Changing a minibinder against a phage protein

The starting design was a minibinder of 63 residues that lay against its target, a phage protein from Alphaproteobacteria, mainly through the second of its two helices. Every structure and outcome here was computed, and none came from a binding measurement.

The target sequence: MENKIDTARNLGCVLSEAEFGRSRDEVTIASGEGVLQPGTVLGKVTASGKFVASPNGSVVGKEGAETAVAVLAYRVDAASADAQAVVISRAAQVKGPELAYEASVNDATKTATKADQLAAVGVIVR

The starting binder: DYKRRRMMEKIRKIMAKISKIIDDLEEMVKLNGKYAKILKSIISKLMDILNKLAAILVRLERE

Backbone model:
Amino acid sequence: MENKIDTARNLGCVLSEAEFGRSRDEVTIASGEGVLQPGTVLGKVTASGKFVASPNGSVVGKEGAETAVAVLAYRVDAASADAQAVVISRAAQVKGPELAYEASVNDATKTATKADQLAAVGVIVR
Amino acid sequence: DYKRRRMMEKIRKIMAKISKIIDDLEEMVKLNGKYAKILKSIISKLMDILNKLAAILVRLERE
Repeated sequence: MENKIDTARNLGCVLSEAEFGRSRDEVTIASGEGVLQPGTVLGKVTASGKFVASPNGSVVGKEGAETAVAVLAYRVDAASADAQAVVISRAAQVKGPELAYEASVNDATKTATKADQLAAVGVIVR
Repeated sequence: DYKRRRMMEKIRKIMAKISKIIDDLEEMVKLNGKYAKILKSIISKLMDILNKLAAILVRLERE
């Protein structure tokens, strides 16, 4: 039996968590984020409360999101409209290699910064 | 409590089936680009349904 098909892409980044609903939140992904993969590191836009892929630094219109606070649990399409999503936002360990980053987070120093930010909310990157 | 657990189990099974359907549709897009726009629209709607079901799981767990 061949197991080459990726049948566990959703939640593939999760190593451990407390209980399903205890480490997760419902959020809105902002329109224009495209299709986001599970494991995408997310920040919250302060003005709107919506989530986006967490950029390396502050971006006009996304202020606040440069601080990573969650990891996307399931694939979501926010290309043309806001989309409802579920995130891992506390009390969890995630697989570092399974995480996905916004394009500006493009070296090990920047990804280490995202890991520190996630640790501050209780999401531990391994 | 039993009824809540049963609902959550059924929702997880439905989500797994939807996830597999999305995978198959994405493979169809790769095999032939002729219908890619329509297939991607269908995939997008299925992702929305998947995330709505995931939201129900979060709420049931907290009850």

Along that second helix, the binder's Met47, Ala54 and Val58 covered a stretch of target including Tyr74, Val76 and Val86, while its Arg59 and Arg62 paired with target Glu26 and Asp25. From the first helix, binder Asp23 and Glu26 formed salt bridges with target Arg75. Each mutant was compared with the best design up to then, the parent sequence.

The first mutant combined aspartate 23 to asparagine, asparagine 51 to tyrosine and arginine 62 to histidine. In predicted binding, the advantage went to the parent sequence by far. The old residues had formed salt bridges with target Arg75 and Asp25 and hydrogen bonds to the target backbone, whereas the mutant could not be placed reliably. Lost charges or the bulky tyrosine may have been responsible.

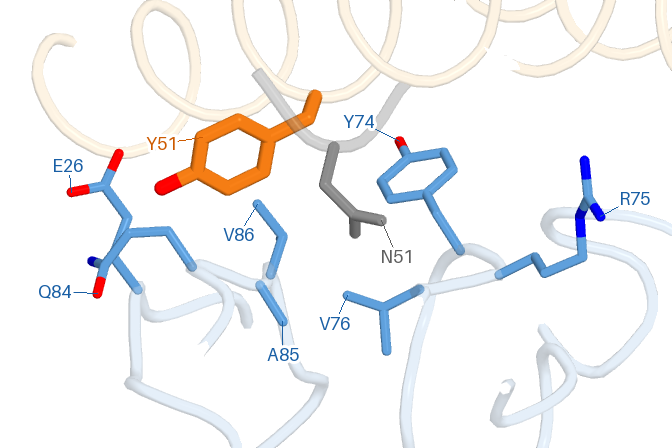
Asparagine 51 to tyrosine, with the old side chain gray, the new one orange, and target residues including Tyr74, Arg75 and Val76 blue. Throughout, dashed lines are the polar contacts of just the one model drawn; a bond that most other predictions lack is treated as absent in the text.

With aspartate 48 to glutamate, recognition of the target was predicted to improve, and the change was kept. Neither side chain held a steady contact. Elsewhere, binder Val58 met target Arg24 and binder Asn51 left target Ala85, but this did not clearly explain the gain.

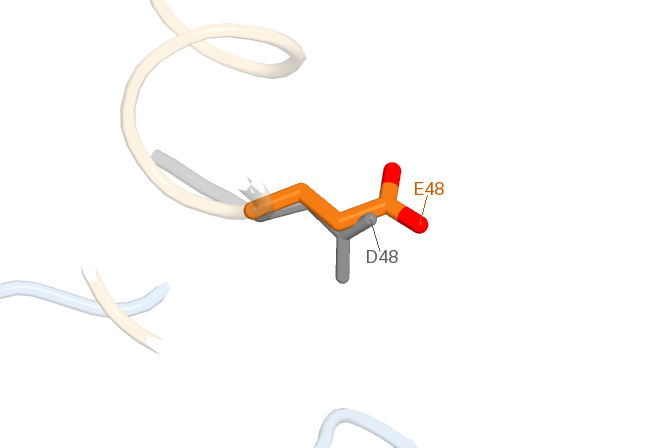
Aspartate 48 to glutamate, with no target residue close enough to draw.

Isoleucine 22 to lysine amounted to a large downgrade in modelled binding. The isoleucine had only grazed target Arg75, yet with lysine no dependable binding position emerged. Perhaps the isoleucine supported the binder's own fold, or a positive charge was unwelcome near that arginine.

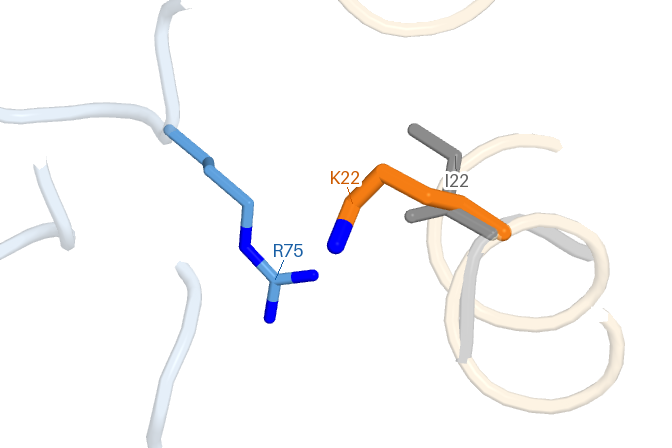
Isoleucine 22 to lysine, overlaid on the parent's pose beside target Arg75.

Serine 19 to aspartate, set against the parent sequence, had the advantage in predicted binding and was carried forward. The serine had just brushed target Asn10, while the aspartate made a salt bridge and a backbone hydrogen bond with target Arg75. Another acid facing that positive side chain plausibly accounted for the gain.

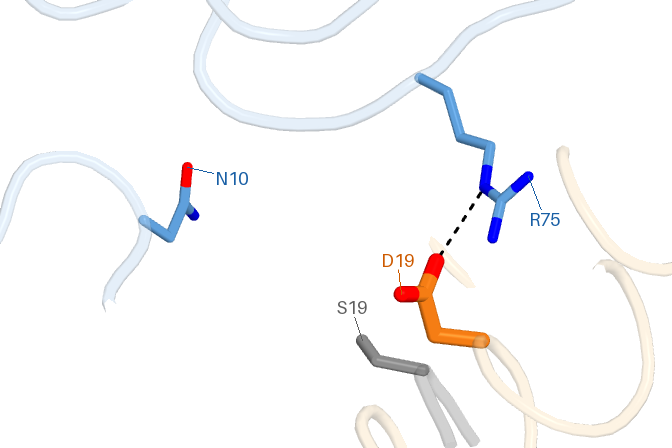
Serine 19 to aspartate, with target Asn10 and Arg75.

When serine 44 to aspartate and alanine 55 to valine were made together, computed recognition improved, and both were kept. Binder residue 44 traded a hydrogen bond with target Asp77 for a salt bridge with Arg75. The larger valine reached beyond target Glu26 to Gln84 and Ala85. The whole binder also shifted: its Asp19, Ile22 and Asp23 left target Arg75, and its Ile22, Glu26 and Met47 picked up target Arg9. Each helix now had a target arginine to pair with, although neither change could be credited alone.

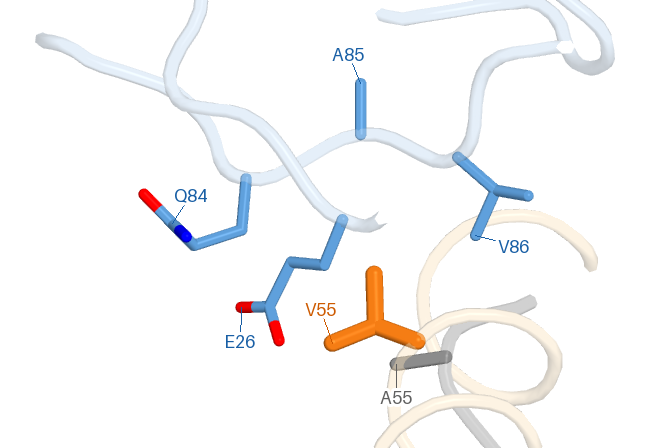
Alanine 55 to valine, with target Glu26, Gln84, Ala85 and Val86.

The next mutant carried aspartate 44 to phenylalanine, glutamate 48 to phenylalanine and asparagine 51 to histidine. It was a severe downgrade in predicted binding. Both acids had paired with target Arg75, and the asparagine had hydrogen-bonded to the backbone of target Gln84 and Val86. With rings in their place, no trustworthy arrangement was found, possibly because those polar anchors were gone.

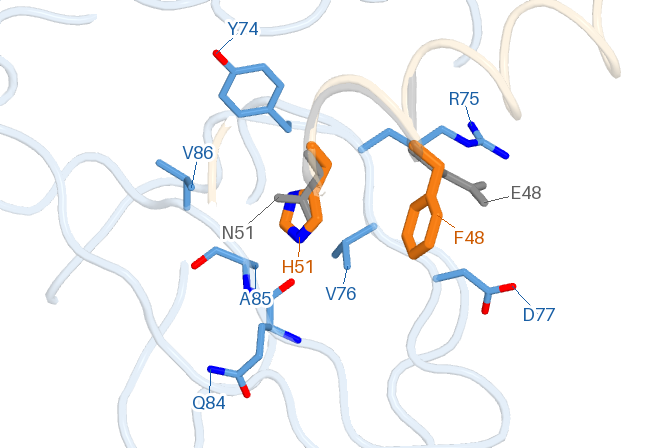
Asparagine 51 to histidine and glutamate 48 to phenylalanine, overlaid on the parent's pose near target Arg75, Gln84 and Val86.

Lysine 45 to arginine versus the parent sequence was a tie in modelled binding, so the parent stayed. The lysine had no lasting partner on the target. The arginine came near target Arg75, but the like charges carried no evident cost.

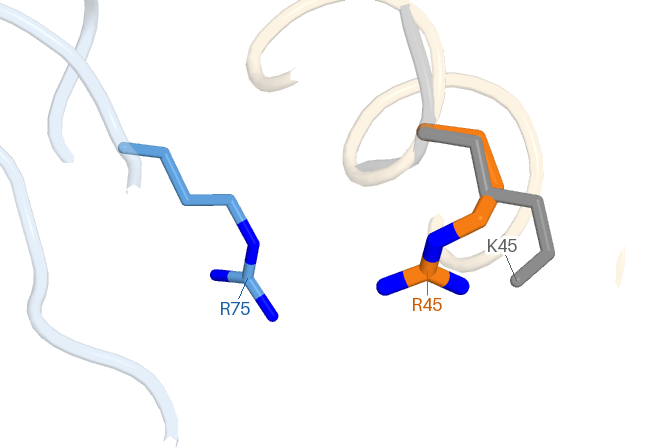
Lysine 45 to arginine, with target Arg75.

With aspartate 1 to histidine, recognition was expected to continue much as before, and the change was set aside. Neither residue engaged the target from this end of the chain. A hydrogen bond appeared between binder Arg62 and the backbone of target Arg24, without apparent benefit.

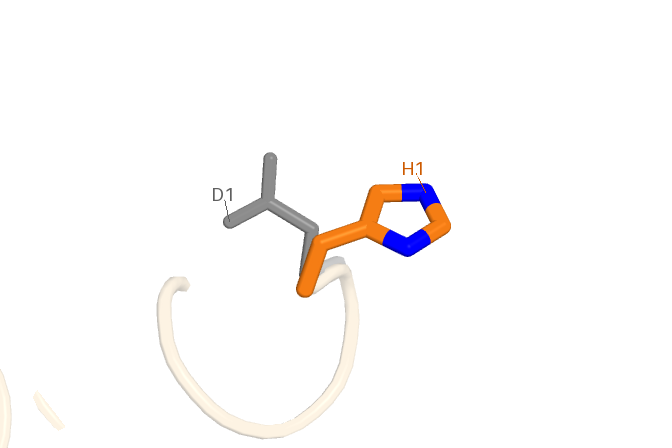
Aspartate 1 to histidine, with no target residue in drawing range.

Glutamate 48 to glutamine counted as a downgrade in predicted binding. The glutamine still rested against target Arg75 but could not form the salt bridge, and binder Asp44 lost its packing on that arginine. Since glutamine is about the size of glutamate, the negative charge seemed to be what mattered, even with target Asp77 nearby.

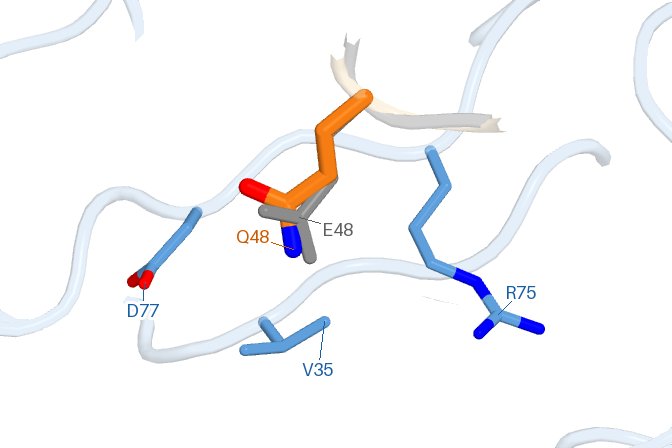
Glutamate 48 to glutamine, with target Val35, Arg75 and Asp77.

For glutamate 48 to lysine together with valine 55 to leucine, the computed advantage lay heavily with the parent sequence. The lysine paired with target Asp77 in place of Arg75, and the leucine added contact with target Val86. Meanwhile the binder's Asp19, Ile22 and Met47 lost interactions with target Arg9. The reversed charge, the larger side chain or both may have disturbed the fit.

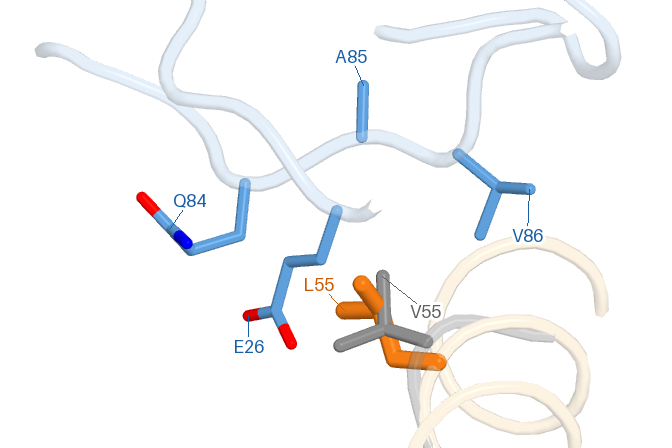
Valine 55 to leucine, with target Glu26, Gln84, Ala85 and Val86.

When tyrosine 2 to histidine was made, predicted recognition was essentially unaltered, and the parent remained. Neither ring made steady contact with the target, and a new touch between binder Met47 and target Thr7 made no clear difference.

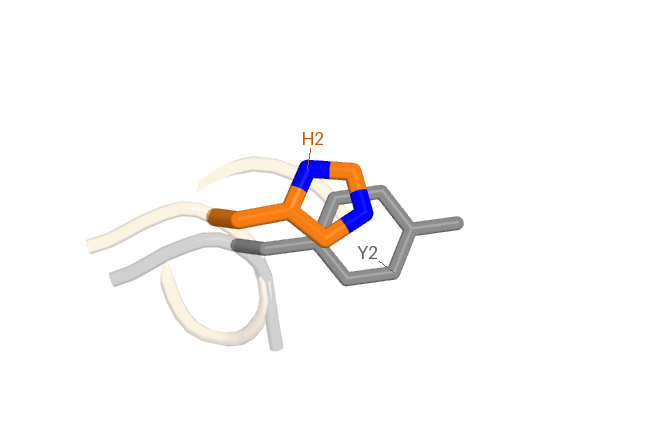
Tyrosine 2 to histidine, with no target residue near enough to show.

Aspartate 24 to glutamate was a neutral change for modelled binding and was not adopted. It preserved the charge at a first-helix position where neither acid held on to the target.

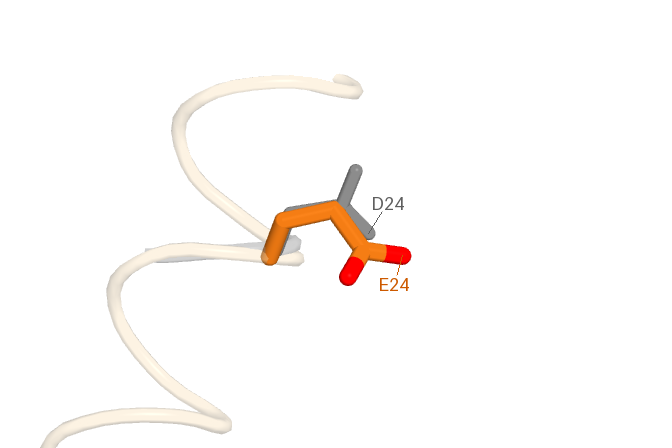
Aspartate 24 to glutamate, with no target residue close enough to appear.

Between glutamate 48 to tryptophan and the parent sequence, the parent had a wide advantage in predicted binding. The salt bridge to target Arg75 vanished, the large ring found no stable contact, and binder Asn51 lost its hydrogen bond to the backbone of target Val86. As with glutamine, this suggested that the position called for an acid.

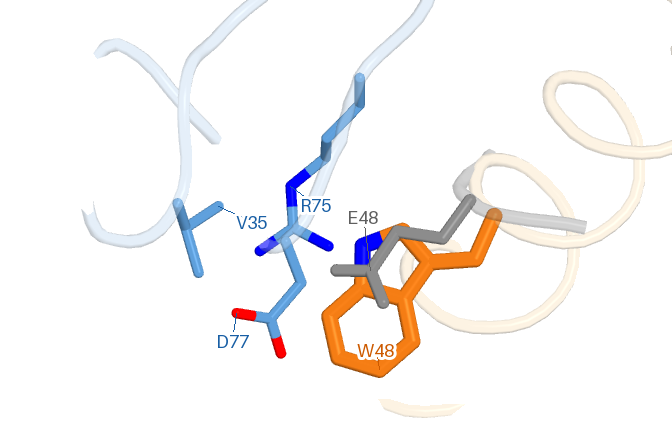
Glutamate 48 to tryptophan, with target Val35, Arg75 and Asp77.

With tyrosine 2 to histidine, lysine 45 to arginine and leucine 50 to glutamate, recognition was predicted to improve, and all three entered the parent sequence. Binder Glu50 lay against target Tyr74, as the leucine had, and added a hydrogen bond to target Asn10. Binder His2 still had no partner, Arg45 sat near target Arg75, and binder Arg62 gained a hydrogen bond to the backbone of target Arg24. The first two changes had each been neutral alone, which pointed to the glutamate and its polar tip, though a joint effect remained possible.

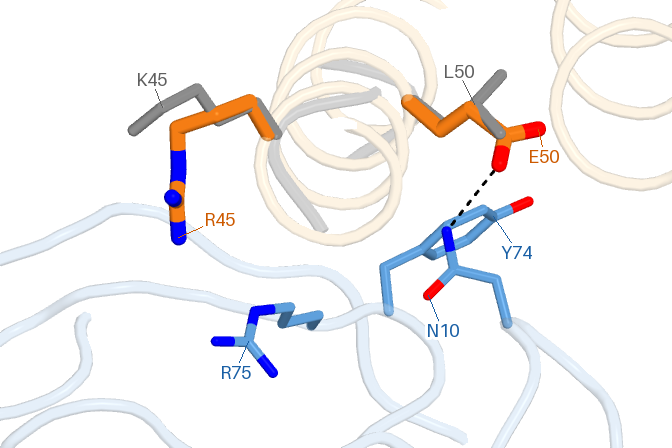
Leucine 50 to glutamate and lysine 45 to arginine, with target Asn10, Tyr74 and Arg75.

In the binder, glutamate 26 to aspartate plus glutamate 61 to valine tied with the parent sequence in computed binding, and neither was kept. The shorter acid lost its salt bridge to target Arg9, while residue 61 only skimmed target Phe20 in either form. Other first-helix acids may have made that bridge dispensable.

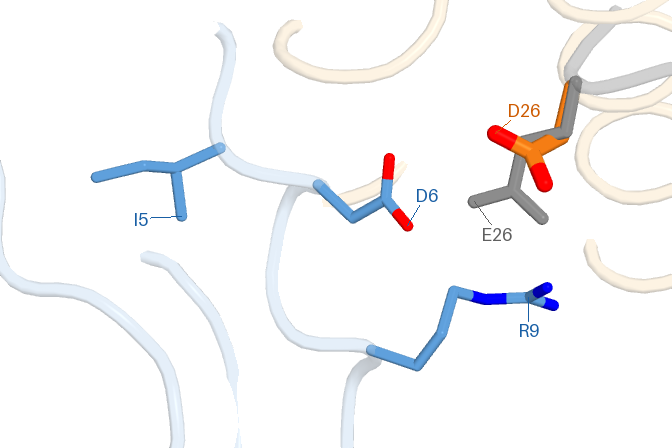
Binder glutamate 26 to aspartate, with target Ile5, Asp6 and Arg9.

Let me be precise about the combination that came out on top only after one further comparison: aspartate 44 to glutamate, which drew level with the parent sequence in predicted binding and was left out. Both acids lay against target Arg75 and formed a salt bridge with it, so either length appeared to serve.

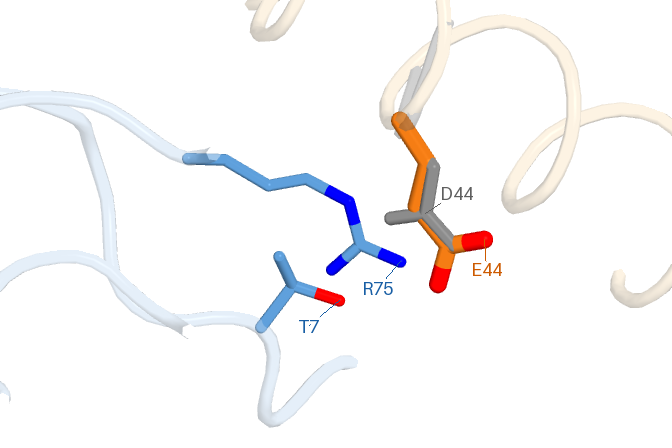
Aspartate 44 to glutamate, with target Thr7 and Arg75.

The best design overall differed from the start by carrying His2, Asp19, Asp44, Arg45, Glu48, Glu50 and Val55. It was predicted to bind far better, with a confidently modelled interface.

Its sequence: DHKRRRMMEKIRKIMAKIDKIIDDLEEMVKLNGKYAKILKSIIDRLMEIENKLAVILVRLERE

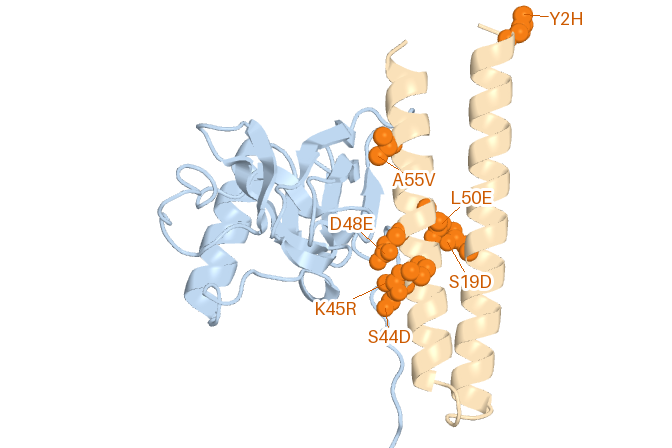
The whole final complex, with the target pale blue, the binder pale orange, and side chains that differ from the start as orange spheres.

The predictions favored a binder that met two target arginines with acids: Asp19 and Asp23 facing target Arg9, and Glu48 with either acid at 44 facing target Arg75. They favored polar side chains at binder positions 50 and 51, hydrogen-bonding to target Asn10 and the backbone around Gln84. Nonpolar packing came from the binder's Met15, Ile22, Met47, Ala54, Val55 and Val58, while its Arg59 paired with target Glu26 and its Arg62 reached the backbone of target Arg24, though most of these were never varied alone. The predictions argued against lysine at binder position 22 and against giving up the acid at 48. Less certainly, since those changes came in groups, they also argued against rings at 44 or 51.